# A helical minibinder against a fungal NAD(P)-binding protein

The starting design was a 93-residue helical minibinder, set against an NAD(P)-binding protein from Dothideomycetidae. Every structure and binding outcome described here was computed, not measured.

Target sequence: MKINLAFHTFGIHAFGTQVALLSLMLFESGSFKYKINHYPGVPGQGTRNMQSPTFNLKYAEWLAANMTASGISTQQVQKAQSEGPTQVLELVNGDRWSFASAAWFLATQCDEDVMNGLVAATEDGWTAYLADCVGTTVTEDRTTIWKKAIALGKW

Starting design: DEDADDDFFGGGNFGIMDLLLLMLMVQLFKDKMIEFNLDEKAEQLEDVLEKLQALVDEYEEDPEIPKSRIIKAAKKLVKEARKVVKEGRKKAQ

This is the structural model for those sequences.
Amino acid sequence: MKINLAFHTFGIHAFGTQVALLSLMLFESGSFKYKINHYPGVPGQGTRNMQSPTFNLKYAEWLAANMTASGISTQQVQKAQSEGPTQVLELVNGDRWSFASAAWFLATQCDEDVMNGLVAATEDGWTAYLADCVGTTVTEDRTTIWKKAIALGKW
Amino acid sequence: DEDADDDFFGGGNFGIMDLLLLMLMVQLFKDKMIEFNLDEKAEQLEDVLEKLQALVDEYEEDPEIPKSRIIKAAKKLVKEARKVVKEGRKKAQ
Repeated sequence: MKINLAFHTFGIHAFGTQVALLSLMLFESGSFKYKINHYPGVPGQGTRNMQSPTFNLKYAEWLAANMTASGISTQQVQKAQSEGPTQVLELVNGDRWSFASAAWFLATQCDEDVMNGLVAATEDGWTAYLADCVGTTVTEDRTTIWKKAIALGKW
Repeated sequence: DEDADDDFFGGGNFGIMDLLLLMLMVQLFKDKMIEFNLDEKAEQLEDVLEKLQALVDEYEEDPEIPKSRIIKAAKKLVKEARKVVKEGRKKAQ
């Protein structure tokens, strides 16, 4: 339910794009059970894709401005921002919007060429998504998850 | 087909992440069945998800469970889910 709502909200309909988002979030969160980074690290890092505190703030601001159904107001975002990145994370780390953050990031922060490569469902497209949009290291562990998901999708 | 399932399970490092990936993919297909108004197929996939969740819970409670037992149970669930998905695609056409 929450997965499909996120995809519709951000216009993510192609199978290859959906698989890439699921694969990223599974790797980043470990198990979807871990919405919050448990290692000593950057305060406020979280959501299902382990989104940075800076992007959590951008996401919260976007929800306040564009998604009445979120229940997040601009005043709530400003208050959370003044209290710290952990409080901002709490605004967006609920099941409904935490899952949607990866879809939001792809739709708003990535170039069209990256999106087109994911639609094509190729390893080059996956690699570009990680390196050129997400800004993380392309590792064998990440690619193995994606390859397994692509194989299952051939059902 | 069966070769795709063997590729998934045959990697040698099967663990909790693979079960979670299976659940995510079954959830994706369930949501597609709902979009096509195939409620019976969506319910059948929900049954698979419940059984996969039970495997995850069991494995987390006792990681010493023989991997072959988990893989055997997961393979049965994958075969069931694949059948439901194929039937759903025919009805959606």

The binder's second helix lay across a largely hydrophobic surface that included target F7, F15, L22, L26, A149 and L152. Its first helix met target K148 and L152, and its fourth rested against the target's terminal residue, W155. Salt bridges joined binder D18 to target K148 and binder E60 to target K33. Each trial placed one or more mutations in the running best, initially this design, and was compared with it.

## The far end of helix 2

In trial 1, F29L ranked worse. Binder F29 had packed against target G153 and W155, whereas leucine reached only W155. Glycine leaves its backbone exposed, and the broad phenyl ring probably covered it better. The starting design remained the running best.

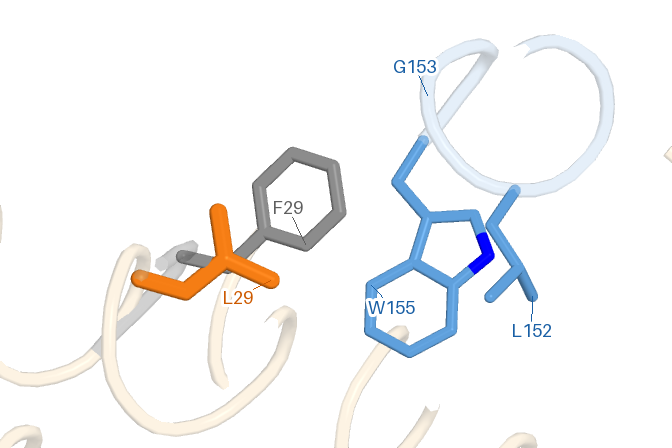
F29L beside target L152, G153 and W155, with the old side chain gray, the new one orange and target residues blue. The close-ups each come from a single predicted structure, whose polar contacts are dashed; some don't hold up in repeat predictions, and the text doesn't count them.

Trial 2, F36N, left the ranking about the same and was not kept. Neither side chain made steady contact with the target, which may explain why so large a chemical change mattered so little.

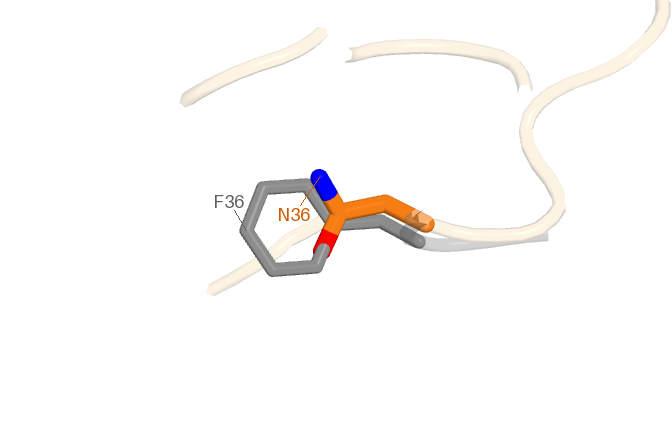
F36N, with no target residue close enough to be drawn.

Trial 3 combined F8Y, L28D and F29H and ranked far worse, yielding no reliable pose. Binder F8 had rested on target K148 and L152, and binder L28 on target F7 and F15. All the replacements were more polar. Burying aspartate against aromatic rings would plausibly be costly, but its effect could not be separated from the others.

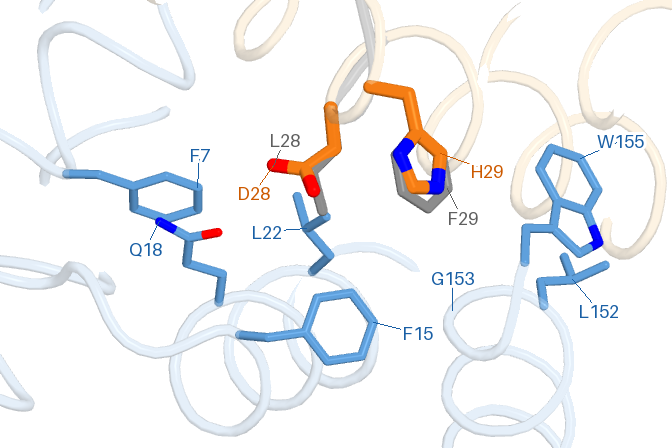
F29H and L28D laid onto the earlier design's pose, near target F7, F15, G153 and W155.

With M17A and L28M in trial 4, the modelled interface deteriorated. Alanine lost the contacts of binder M17 with target L26 and G30. The new methionine at 28 kept target F15 but exchanged F7 for Q18 and L22, and the pose shifted. Both mutations preserved nonpolar character, so side-chain size and shape may have mattered.

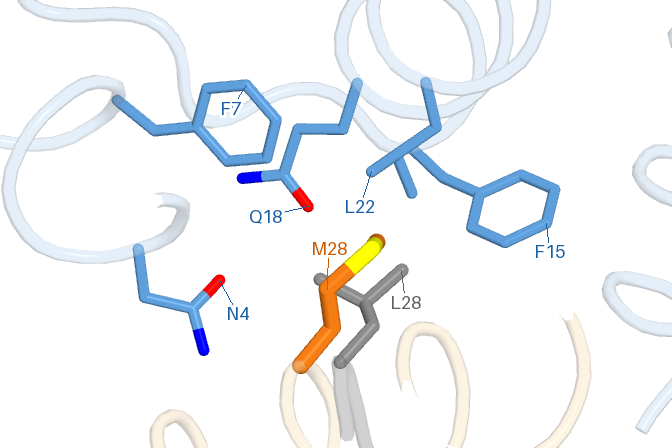
L28M among target F7, F15, Q18 and L22.

## Polar contacts around the hydrophobic face

Predicted binding was weaker in trial 5, which paired F8L with D18N. Leucine kept target L152 but lost K148. Neutral asparagine gave up the salt bridge to that same lysine and, in a different pose, only grazed target L26 and S31. Losing both the packing and the charge pairing at target K148 may have loosened this side of the interface.

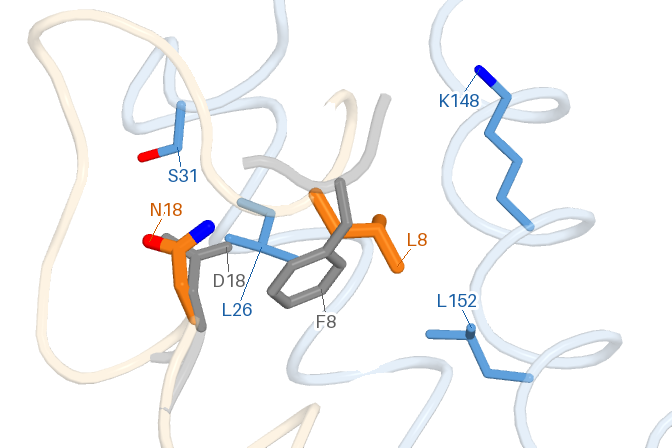
F8L and D18N near target L26, S31, K148 and L152, with the old binder laid onto the new pose.

In trial 6, E35R made no appreciable difference and was set aside. Binder E35 had hydrogen-bonded to target H8, while arginine merely brushed target N4. Elsewhere, binder M17 gained packing on target I145. The hydrogen bond was either worth little or offset by that gain.

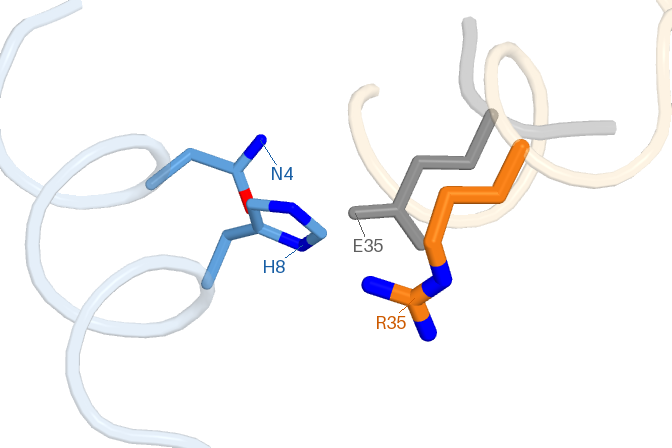
E35R near target N4 and H8.

The pair D18E and Q27F was computed to be unfavorable in trial 7. Glutamate preserved the salt bridge to target K148. Phenylalanine packed on target I3, where glutamine had scarcely reached target M1, and binder M17 again met target I145. These apparently useful contacts did not explain the decline.

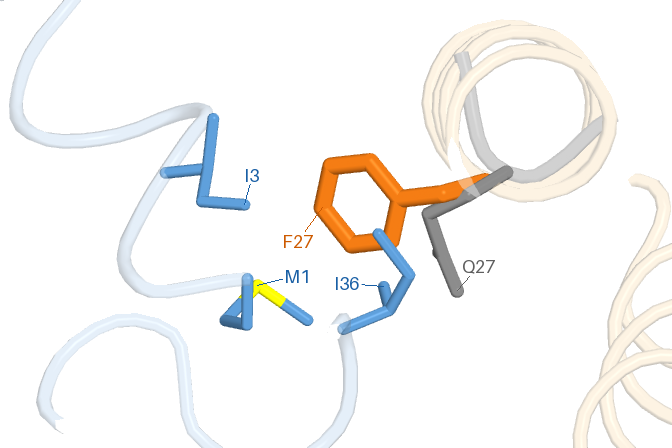
Q27F near target M1, I3 and I36.

## The target's C-terminal segment and its neighbors

Trial 8 introduced K86R and R89Q, with essentially no change in rank, and neither was kept. Position 86 stayed at the fringe of target W155, with arginine also grazing K154. Glutamine lost the hydrogen bond from binder R89 to the backbone of target W155, suggesting that this bond was dispensable here.

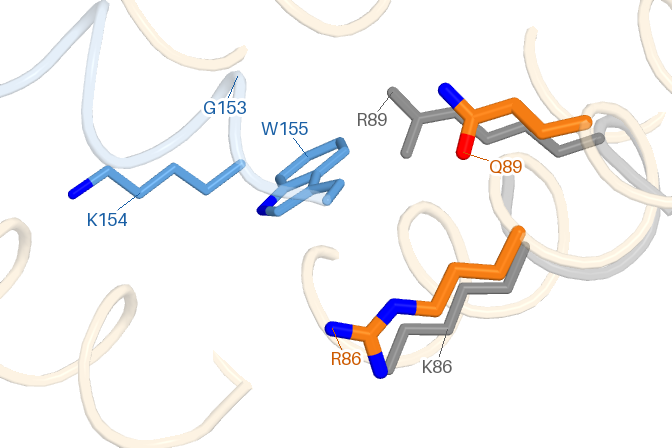
R89Q and K86R beside target G153, K154 and W155.

A4E, in trial 9, was likewise about neutral and was not adopted. Alanine had been in marginal contact with target A151, and glutamate found no steady partner. Binder V26 also lost its packing on target W155. At the rim, the added charge could presumably remain in water.

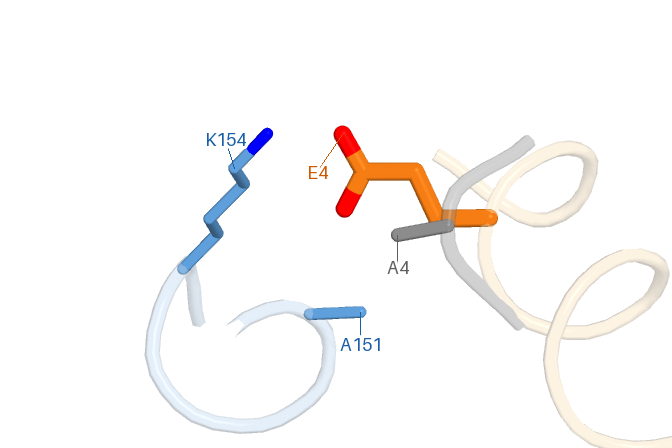
A4E near target A151 and K154.

Trial 10 brought together F8Y, L21F and E35F, and ranked worse. Tyrosine retained target K148 and L152. Phenylalanine at 21 kept target L26 and A149 but traded K148 for I145, while phenylalanine at 35 packed on target H8 in place of a hydrogen bond. Binder M25 lost target L152. The larger residue at 21 may have disturbed neighboring packing, although it was not tested alone.

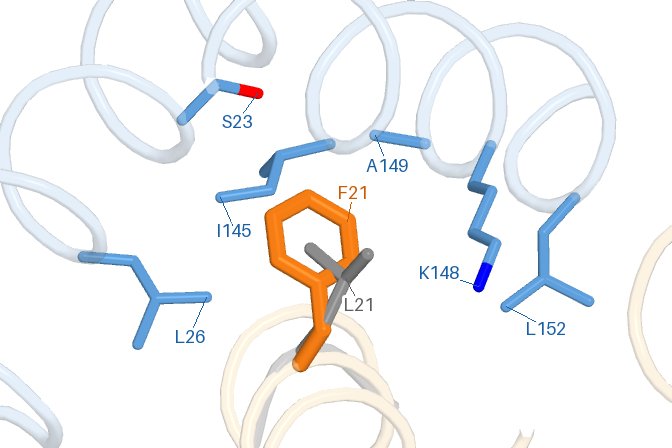
L21F among target L26, I145, K148, A149 and L152.

## The central face of helix 2

The modelled interface deteriorated with F8M, L24F and F29L in trial 11. Methionine kept target L152 but lost K148, and leucine at 29 again reached only target W155. Binder L24 had packed on target L22 and F32; phenylalanine met F7, Q18 and L22 instead. The pose shifted, and binder M25 gained target W155. Since F29L had been unfavorable alone, the other mutations were hard to judge.

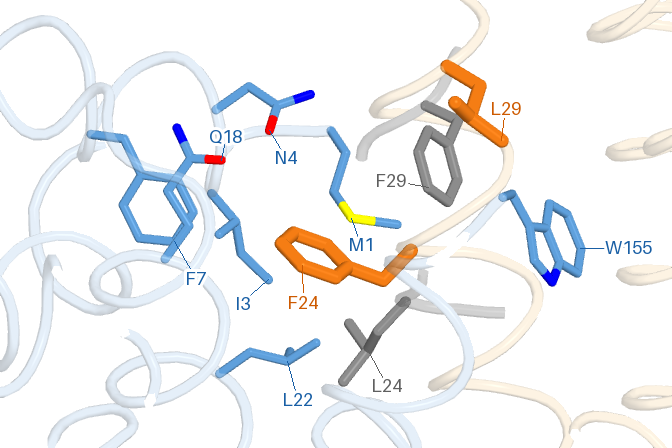
L24F and F29L near target F7, Q18, L22 and W155.

In trial 12, M17Q with L28K weakened predicted binding. The binder took a different pose, with glutamine hydrogen-bonded to target S29 instead of packing on L26 and G30. Lysine kept target F15 but lost F7. A new polar contact seemingly did not repay the loss of hydrophobic packing.

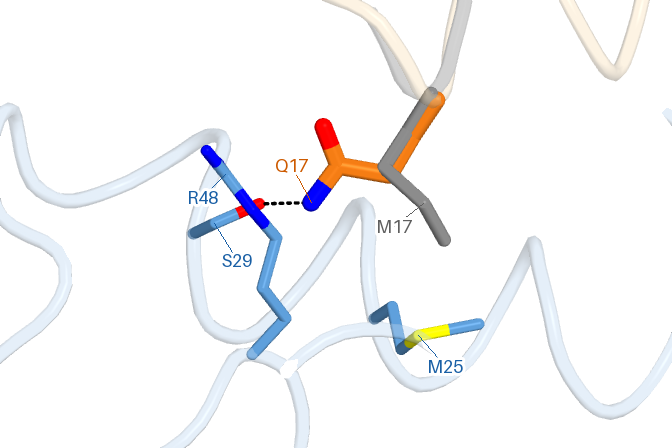
M17Q near target M25, S29 and R48, with the old binder laid onto the new pose.

Trial 13, comprising D5L, M17R and L21A, ranked below the running best. Leucine at 5 lost aspartate's faint contact with target W155. Arginine left target L26 and G30, packed on D141 and I145, and formed a salt bridge with D141. Alanine at 21 only skimmed target L26, K148 and L152, where leucine had packed firmly on L26, K148 and A149. Binder A81 also lost target W155. A gap in the central packing may have outweighed the new charge pair.

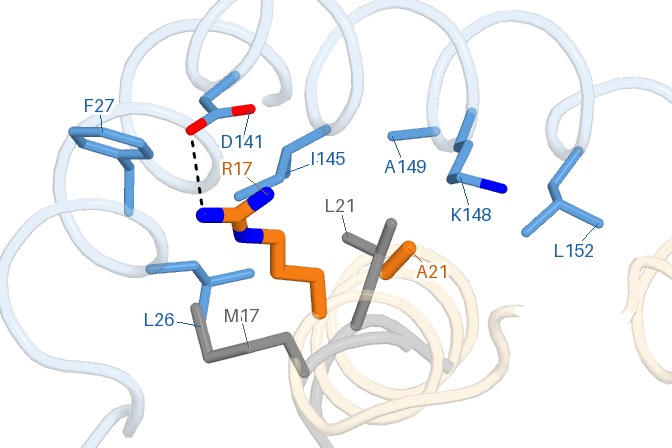
M17R and L21A among target L26, D141, I145, K148 and A149.

L24I, E60Q and R89K were together computed to be unfavorable in trial 14. Isoleucine kept target L22 but exchanged F32 for L26 and I36. Glutamine lost the salt bridge to target K33, while lysine preserved the hydrogen bond to the backbone of target W155. Either the repacking or the missing salt bridge could have been responsible. The starting design was still the running best.

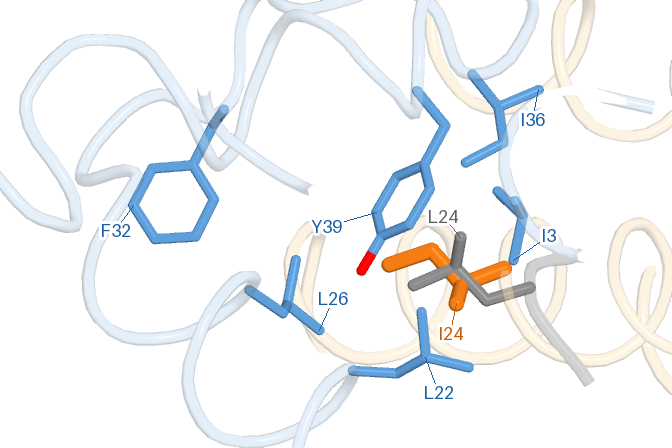
L24I among target L22, L26, F32 and I36.

## The flanks of the interface

Trial 15 made the mutations D7F and L20V, and the modelled interface improved. Binder D7 had lacked a steady partner, but phenylalanine packed on target K147 and K148. Lysine has a long hydrocarbon stem that can support an aromatic ring. Valine retained leucine's contacts with target L26 and S31, while binder A4 gained packing on target A151 and binder M17 on target I145. The new ring offered a plausible explanation, though it was not isolated. Both mutations entered the running best.

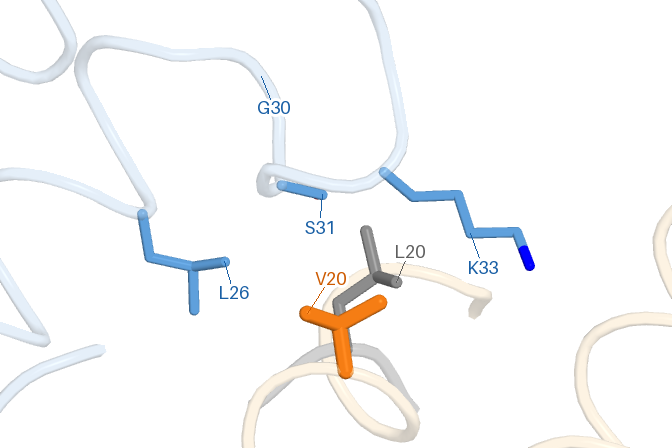
L20V near target L26, G30, S31 and K33.

In trial 16, V78A ranked better and was carried forward. Alanine lost valine's packing on target W155, as did binder A81 and R82, and binder V20 lost target S31. However, binder F29 gained target F15, and binder K32 hydrogen-bonded to target Q18 and the backbone of H13. The smaller side chain may have allowed helix 2 to settle more favorably, an indirect benefit that the local contacts would not have suggested.

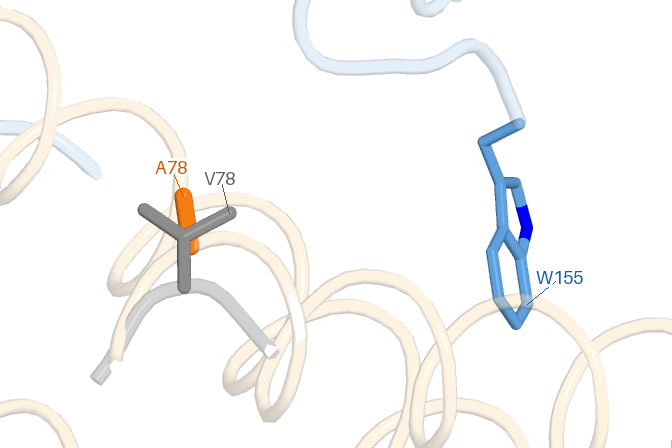
V78A beside target W155.

Predicted binding was stronger with I16F, L24E and L28I in trial 17, and all were retained. Binder I16 had made no steady contact, whereas phenylalanine packed on target S31 and K33. Position 24 moved from target L26, its partner in the running best, to I3 and L22. Glutamate probably packed through its methylene groups while keeping its charge exposed. At 28, isoleucine met target F7 and F15, where leucine had by then met F15 and Q18.

Elsewhere, binder D5 gained a hydrogen bond to target W155, binder V20 reached target F32, and binder L21 reached target L22. Binder L22, F29 and K32 lost target L152, F15 and Q18, respectively. No single mutation could be credited amid this rearrangement.

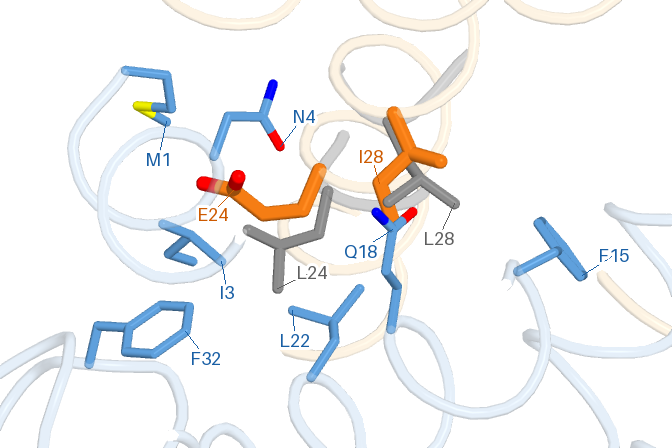
L28I and L24E among target I3, F15, Q18 and L22.

Trial 18 combined D5M, M25K and A81G and ranked far worse, with no dependable pose. Binder M25 had been surrounded by target F15, V19, L22, A149 and L152, a nonpolar pocket likely to be inhospitable to lysine. Methionine at 5 also could not replace aspartate's hydrogen bond to target W155, and glycine at 81 removed a side chain that packed there and may have weakened helix 4. The running best was unchanged.

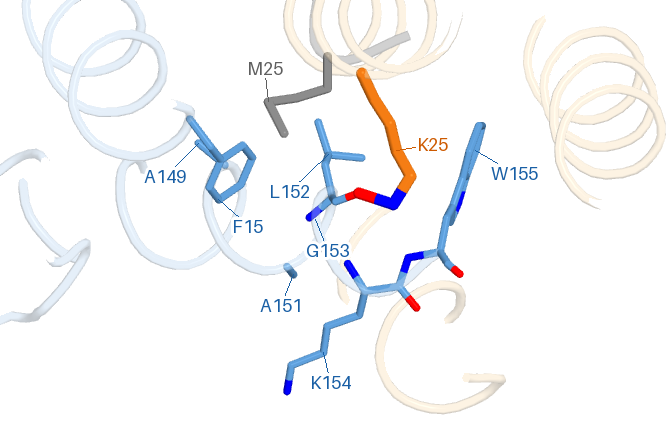
M25K near target F15, A149, L152 and W155.

## The resulting interface

The best design overall came from trial 17 and carried D7F, I16F, L20V, L24E, L28I and V78A. It ranked far better than the start, and its interface was predicted with confidence. In this model, binder A78, A81 and R82 all packed on target W155, so the separation seen in trial 16 did not persist.

Final design: DEDADDFFFGGGNFGFMDLVLLMEMVQIFKDKMIEFNLDEKAEQLEDVLEKLQALVDEYEEDPEIPKSRIIKAAKKLAKEARKVVKEGRKKAQ

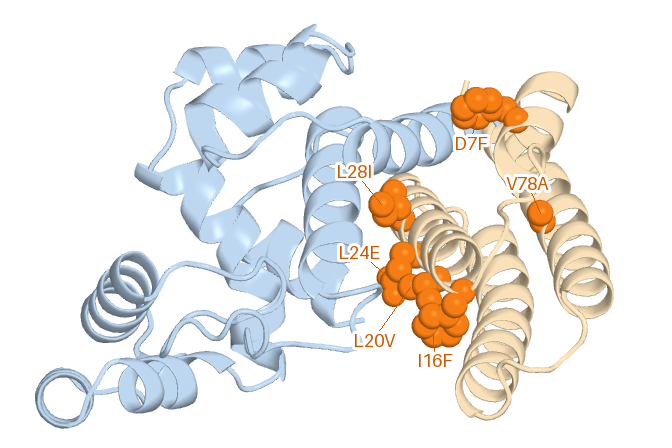
The final complex, with the target pale blue, the binder pale orange and side chains that differ from the start shown as orange spheres.

## What the target wants from a binder

The predictions favored a hydrophobic face on helix 2, with binder L21 over target L26 and A149, binder M25 in the pocket around target F15 and L152, and a branched aliphatic residue at 28 against target F7 and F15. Binder M17 and V20 extended this face over target L26. The clearest individual preferences were phenylalanine over leucine at 29, against target G153 and W155, and alanine over valine at 78, beside that tryptophan.

At the flanks, the better-ranked designs placed phenylalanines at binder positions 7 and 16 against target lysines, and retained binder F8 and D18 around target K148. Glutamate was accommodated at 24. These preferences came from combined mutations and were less certain.

The predictions argued against combinations that put charge at binder position 25 or 28, substantially changed the size of 21, or replaced F8 or M17. Changes at 4, 36, 86 and 89, and arginine at 35, offered little. An added hydrogen bond or salt bridge did not rescue the variants that gave up central hydrophobic packing.